# Tuning a helical minibinder against a periplasmic heavy metal sensor

The target is a periplasmic heavy metal sensor from a Xanthomonadales bacterium, possibly one domain of the full protein: MKWLYLSMLLPVIAVAGPEQSPYSGQQSRPIKALSASQVKAYLEGQGMGYAKPAELNHYPGPRHVLELAGQLKLSASQLRQTRETERRMKESASALGAQLVELERSLDEAFASGQIDDDSLAGKIMQIAELDGQIRLAHLAAHLEMRRLLSSEQIVLYDQLRGYGSRHSREDHPSHEGAGHSH

The starting design is a 66-residue minibinder: MSEEEAEEIEKELEELSKISKALAKRMLEIIESGDRYSPEAEKAFQQLIKARQAILRLRRELERLR

Computed backbone of the complex, before any changes:
Amino acid sequence: MKWLYLSMLLPVIAVAGPEQSPYSGQQSRPIKALSASQVKAYLEGQGMGYAKPAELNHYPGPRHVLELAGQLKLSASQLRQTRETERRMKESASALGAQLVELERSLDEAFASGQIDDDSLAGKIMQIAELDGQIRLAHLAAHLEMRRLLSSEQIVLYDQLRGYGSRHSREDHPSHEGAGHSH
Amino acid sequence: MSEEEAEEIEKELEELSKISKALAKRMLEIIESGDRYSPEAEKAFQQLIKARQAILRLRRELERLR
């Protein structure tokens, strides 16, 4: 008896559901829209990427300026003002963050209980959007303050230390970082 | 006068900051435990919000006195 060549093109029974639902596993969260790490970030006034447009466009953030204070050679006045800017930013962002977490909890409860309609939904979403905008403003305003406080030389050095400098960027120019240019 | 008032506000801000940190830690423990709907969780959330609003209010008052 000669052999039977059966190419088993099995249908891929790999369940697409778990890999196709980014929400899989999140259904047991206390607040479904927020991970525990997001709640922590809001409650601590962490940046969460809110200030990315400032950070990446030469407007340093107060937290990292404090971490680099020695290398940036901050004056006593600059150090004091940076600490104050960071404190105001964190106090404002964390207070607003606690309110935002409560609104997200309230939205989650409204859906879970089935006590939600078009009007209450719109009201809750507008309040969440207002708080989100205020948190973003708290972070971005702090970066504006830092830009006014620091010298242009300190800002250039900050960007280099943070890895934003083109001289040290291997991600952007793997083949063109030749010799010869003064830094 | 206003220096004594500012010093009292600063002392109150220090105490509120400690309370706020403790409440935030408590809330994170509750969230991680999954018990966010309990009466204790609801109370702790409201206490945290109130403490932080008071901090912001006292900061504005302190700035007005300078």

The site is mostly helical. One side includes the target's Val39, Lys40 and Leu43, with a loop at Pro30 nearby. The other runs from Arg87 to Ala112, where the small Ser94, Ala95 and Ala98 lie between charged patches. The binder meets it with two helices and their connecting loop.

All structures and effects on binding here are computed predictions, not measurements. Each variant makes one or two swaps in the parent sequence, the best binder so far, and replaces it only by ranking higher.

## The central contact and the first helix

Swapping arginine 52 to lysine, in the binder's second helix, is predicted to destabilize the complex. Arginine lies against the target's Ser94 and Ala95 and hydrogen bonds to the backbone of Leu43 and Ser94, linking both sides of the site. Lysine keeps the charge and still bonds to both residues, so the difference may lie in the geometry of arginine's broader tip.

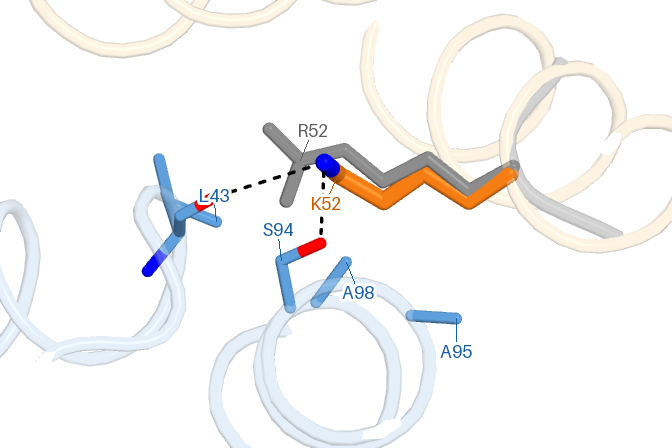
Arginine 52 to lysine, with the old side chain in gray, the new one in orange, and the target's Leu43, Ser94, Ala95 and Ala98 in blue. Here and below, any dashes link polar atoms that lie close in one sampled model; the text counts only contacts that most of the models share.

Near the end of the first helix, glutamate 32 to proline ranks lower. Glutamate only grazes the target's Ala36, and proline has no lasting partner. In the nearby loop, however, the binder's Tyr37 loses its hydrogen bond to the target's Asp108. Proline cannot donate a backbone hydrogen bond, so it may distort the helix and shift the loop.

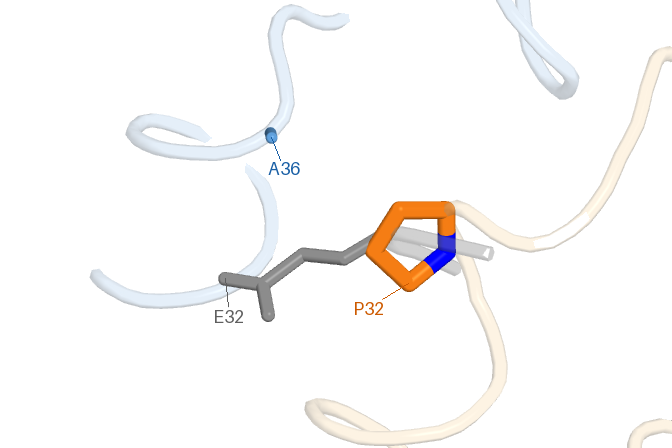
Glutamate 32 to proline beside the target's Ala36.

With arginine 52 to tyrosine, predicted affinity is much lower. The ring rests on the target's Ser94, Ala95 and Ala98 but makes neither backbone hydrogen bond. A rigid aromatic group probably fills this space without satisfying its polar atoms.

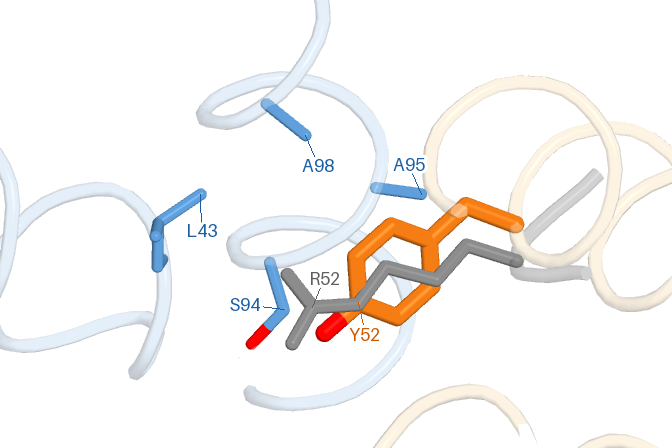
Arginine 52 to tyrosine among the target's Leu43, Ser94, Ala95 and Ala98.

A variant combining leucine 28 to lysine with glutamine 53 to asparagine ranks far lower. On the first helix, Leu28 nestles among the target's Val39, Lys40 and Leu43. Lysine gives up the valine and leucine for a salt bridge to the target's Glu44. On the second helix, Asn53 turns a faint contact with the target's Gln99 into a hydrogen bond. Lost hydrophobic contact is a plausible cause, though neither swap is tested alone.

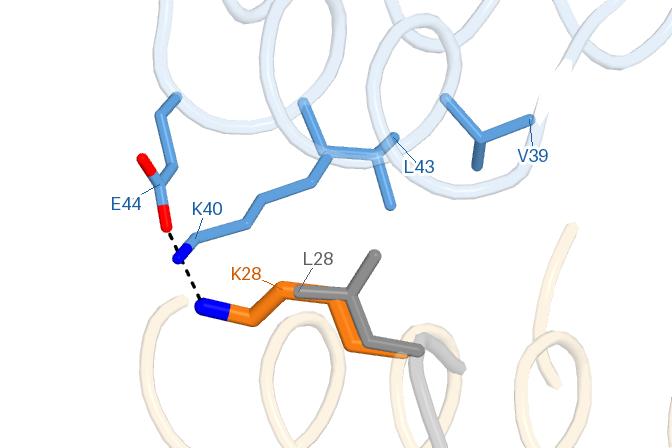
Leucine 28 to lysine with the target's Val39, Lys40, Leu43 and Glu44.

## The second helix and the target's alanines

Changing isoleucine 49 to leucine lowers predicted affinity. Both isomers touch the target's Ala98, Gln99 and Glu102, so the local contacts do not explain the drop. Farther off, the binder's Ile31 loses touch with the target's Val39.

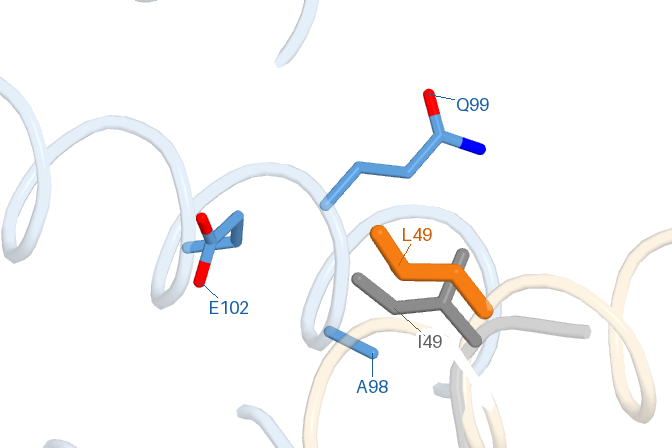
Isoleucine 49 to leucine against the target's Ala98, Gln99 and Glu102.

Arginine 52 to threonine ranks about level with the parent sequence and is not kept. Threonine loses both backbone bonds but touches the target's Ala95 and hydrogen bonds to its Gln99, while the binder's Ala24 and Leu56 gain contacts with the target's Leu43 and Leu96, respectively. A small polar residue seems to allow a different, comparable fit.

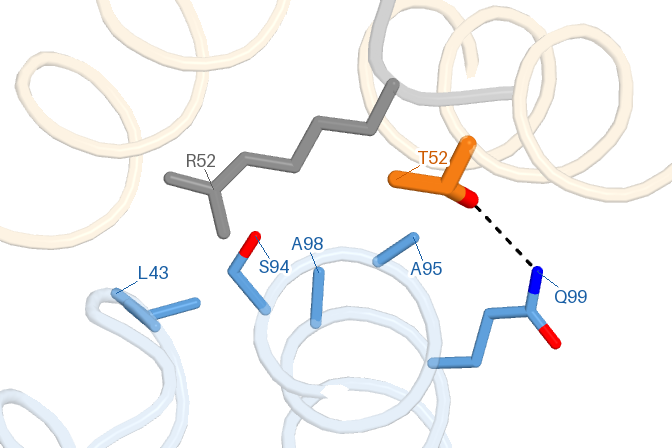
Arginine 52 to threonine with the target's Leu43, Ser94, Ala95, Ala98 and Gln99.

## From the edges to the middle of the site

Together, arginine 36 to leucine and arginine 59 to asparagine are predicted to destabilize the complex. In the binder's loop, Leu36 stays against the target's Pro30 and Arg105 but cannot hydrogen bond to the Pro30 backbone or pair with Asp108 as arginine does. Late in the second helix, Asn59 replaces a salt bridge to the target's Glu91 with hydrogen bonds to Glu91 and Arg87. Either swap could be responsible.

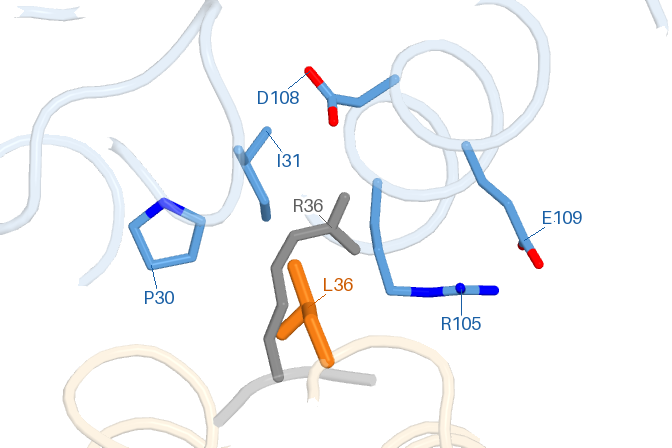
Arginine 36 to leucine near the target's Pro30, Ile31, Arg105 and Asp108.

Shortening the binder's isoleucine 31 to valine leaves predicted affinity about the same. This first-helix residue keeps the target's Val39 and trades Pro30 for Ala36. The binder's loop loses its bonds to the target's Asp108, but new contacts from the binder's Phe45 to the target's Leu43 and Ala98 may compensate.

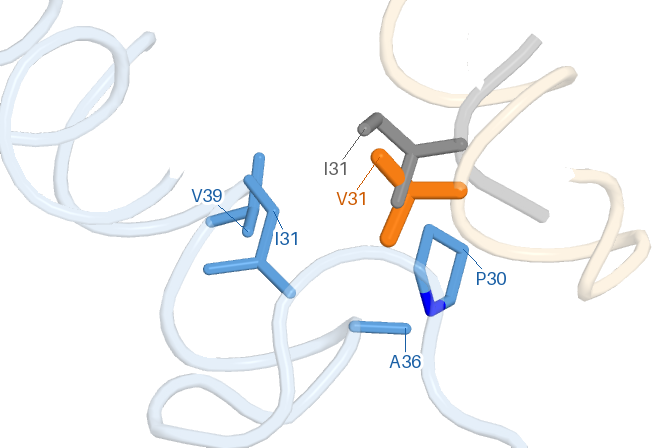
The binder's isoleucine 31 to valine, with the target's Pro30, Ile31, Ala36 and Val39.

Pairing arginine 52 to methionine with glutamate 63 to glutamine ranks far lower. The variant cannot be placed reliably on the target, so its contacts are unknown. The binder's Glu63 only brushes the target's Arg88 in the parent sequence, which casts suspicion on methionine, a long side chain with no hydrogen bond donor. The pair cannot confirm that.

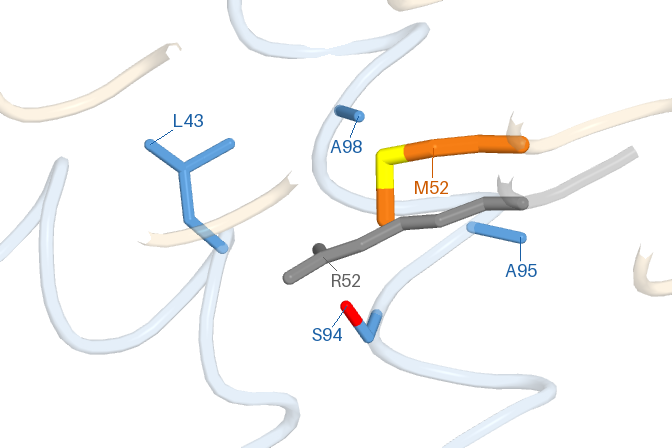
Arginine 52 to methionine with the target's Leu43, Ser94, Ala95 and Ala98.

Enlarging alanine 24 to tyrosine, on the first helix, is predicted to destabilize the complex greatly. Alanine scarcely reaches the target's Leu43, whereas tyrosine leans on it and hydrogen bonds to neighboring Glu44. But the binder's Leu28 loses the target's Val39 and Leu43, and the binder's Leu48 loses the target's Ala98. The ring appears to wedge existing contacts apart.

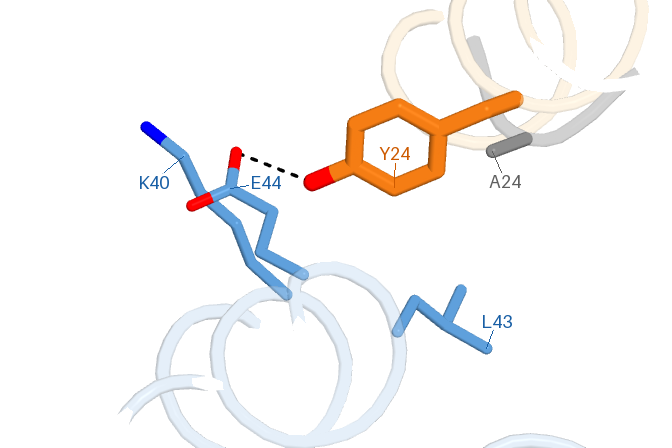
Alanine 24 to tyrosine beside the target's Lys40, Leu43 and Glu44.

Back on the second helix, isoleucine 49 to valine ranks lower. Valine holds on to the target's Ala98 and Gln99 but falls short of Glu102. Since leucine also ranks lower, both the length and the branching of isoleucine probably matter.

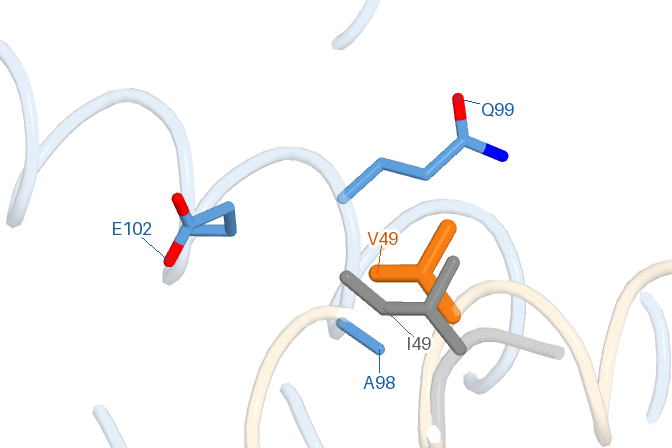
Isoleucine 49 to valine against the target's Ala98, Gln99 and Glu102.

## The rim and the connecting loop

Methionine 27 to valine together with glutamine 47 to glutamate ranks higher, and this variant becomes the parent sequence. Position 27, on the first helix, skims the target's Leu43 before and after, while position 47, on the second, has no regular target partner. Elsewhere, the binder's Tyr37 gains the target's Ala112 and the binder's Ile31 loses the target's Val39. These contacts do not clearly explain the gain, and neither swap can claim it alone.

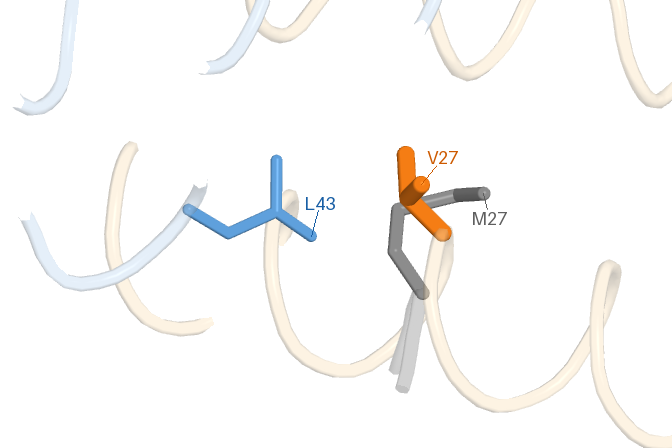
Methionine 27 to valine near the target's Leu43.

In the loop, arginine 36 to proline is predicted to stabilize the complex and is carried forward. In the current parent sequence, arginine hydrogen bonds to the backbone of the target's Pro30, but it lacks the Asp108 salt bridge and sits near the target's positive Lys32. Proline gives up that hydrogen bond and the like-charge encounter, while still touching Pro30 and keeping a bond from its own backbone to the target's Arg105. Relief of repulsion may help, as may a stiffer loop, which the earlier leucine would not provide.

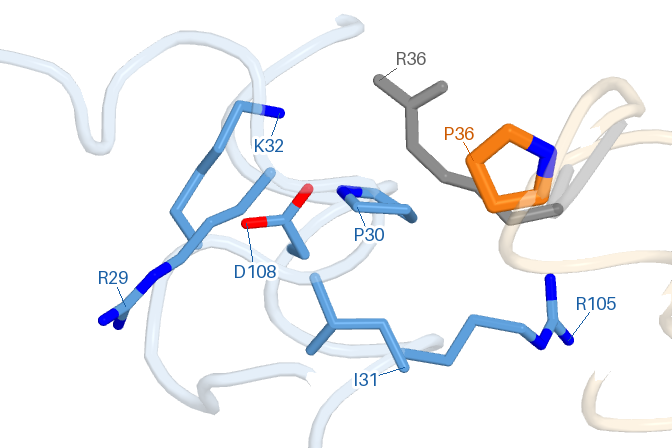
Arginine 36 to proline with the target's Pro30, Lys32, Arg105 and Asp108.

## Along the faces of both helices

Predicted affinity is lower when glutamate 42 to arginine accompanies isoleucine 49 to valine. Early in the second helix, Glu42 now only grazes the target's Arg105. Arginine presses against that like charge while forming a salt bridge with the target's Glu109. Val49 keeps all of isoleucine's partners this time, though its earlier result suggests it contributes to the drop.

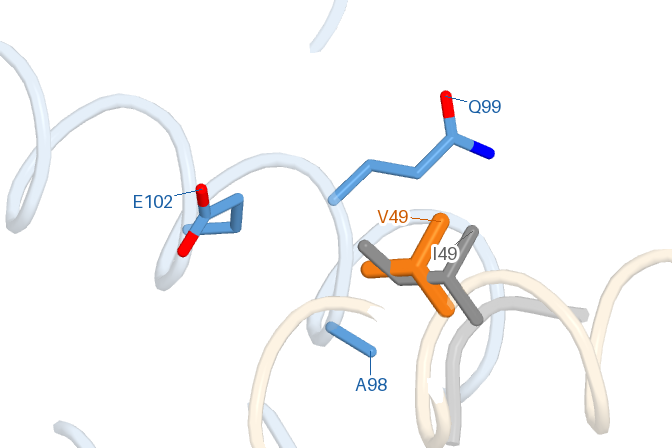
Isoleucine 49 to valine with the target's Ala98, Gln99 and Glu102.

The variant with phenylalanine 45 to asparagine and isoleucine 55 to phenylalanine ranks far lower, and no dependable bound arrangement emerges. In the parent sequence, Phe45 spreads across the target's Val101, Glu102 and Arg105, while Ile55 hardly meets the target's Glu91. Losing a broad nonpolar surface is a likely cost, but new bulk at position 55 could also interfere.

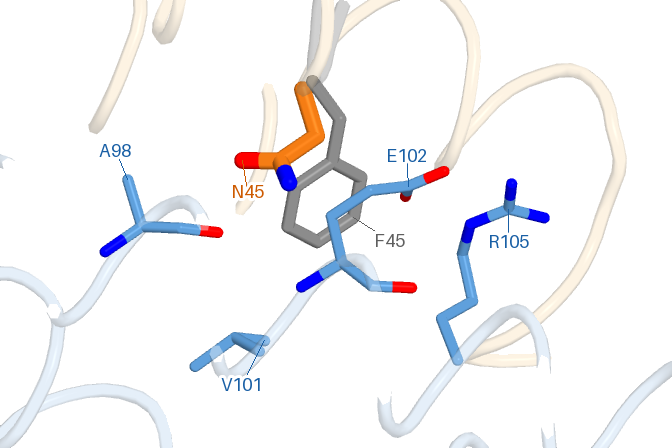
Phenylalanine 45 to asparagine, overlaid on the parent sequence's pose, with the target's Ala98, Val101, Glu102 and Arg105.

Combining leucine 28 to isoleucine with glutamate 42 to arginine makes little difference to predicted affinity. Ile28 keeps its hydrophobic contact with the target's Leu43 but lets go of Lys40. The binder's Arg42 again pairs with the target's Glu109 close to Arg105, so attraction and repulsion may roughly cancel.

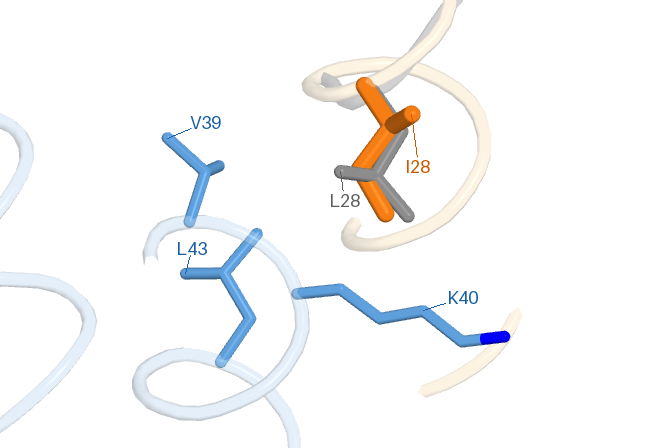
Leucine 28 to isoleucine among the target's Val39, Lys40 and Leu43.

Valine 27 to alanine plus aspartate 35 to glutamate ranks about the same. Alanine drops a marginal contact with the target's Leu43, and loop position 35 engages the target with neither side chain. The binder's Leu28 shifts from the target's Lys40 to Val39, apparently an even trade.

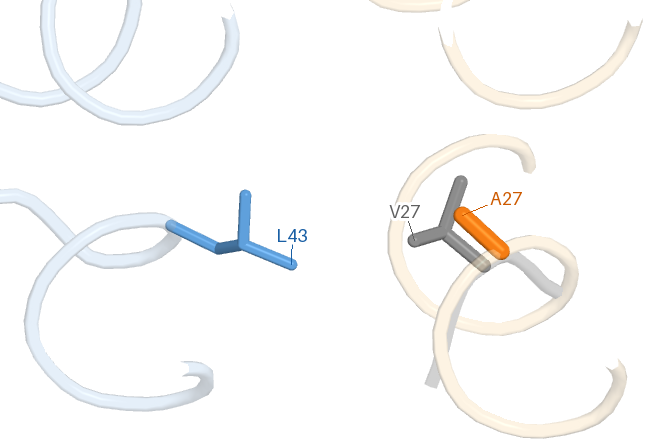
Valine 27 to alanine near the target's Leu43.

With lysine 43 to glutamine, on the binder's second helix, predicted affinity is essentially unchanged. Neither side chain makes persistent contact with the target, which probably explains why the lost charge matters so little.

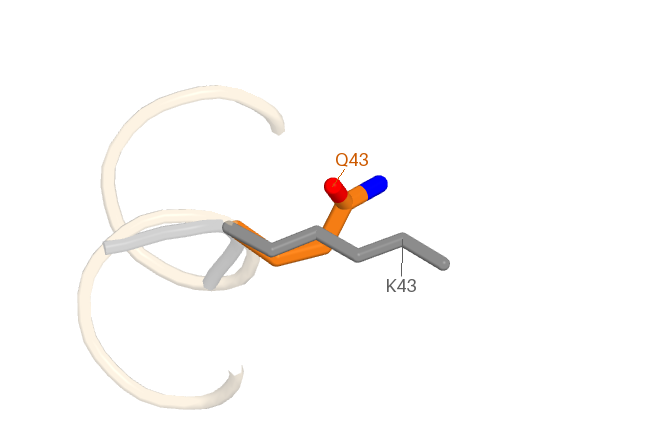
The binder's lysine 43 to glutamine, with no target residue near enough to draw.

## The interface as a whole

The best design overall carries methionine 27 to valine, arginine 36 to proline and glutamine 47 to glutamate. It ranks far higher than the starting design, and its interface is predicted with confidence.

Its sequence is: MSEEEAEEIEKELEELSKISKALAKRVLEIIESGDPYSPEAEKAFQELIKARQAILRLRRELERLR

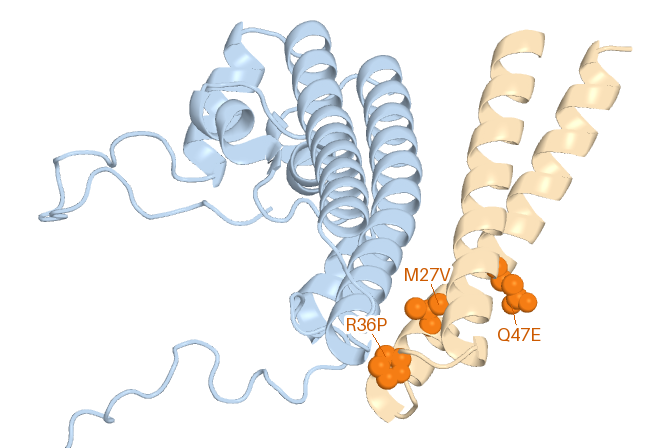
The final complex, with the target in pale blue, the binder in pale orange, and side chains that differ from the start as orange spheres.

The predictions favor a binder with closely fitted hydrophobic side chains: leucine or perhaps isoleucine at 28 against the target's Leu43, phenylalanine at 45 over its Val101, and isoleucine at 49 against its Ala98, Gln99 and Glu102. At binder position 52 they favor arginine reaching the target's backbone, with threonine a comparable alternative. In the loop, they prefer proline at 36, beside a Tyr37 that bonds to the target's Asp108. At the other end, the binder's Arg59 retains its salt bridge to the target's Glu91. The binder's Val27 and Glu47 are favored as a pair, for unclear reasons.

The same predictions argue against a bulky ring at binder position 24, tyrosine or lysine at 52, and proline in the helix at 32. Less certainly, because the evidence comes from paired swaps, they disfavor methionine at 52 and charged or polar replacements at 28 and 45. On this target, a new hydrogen bond or salt bridge is not expected to pay off reliably when it displaces existing hydrophobic contacts.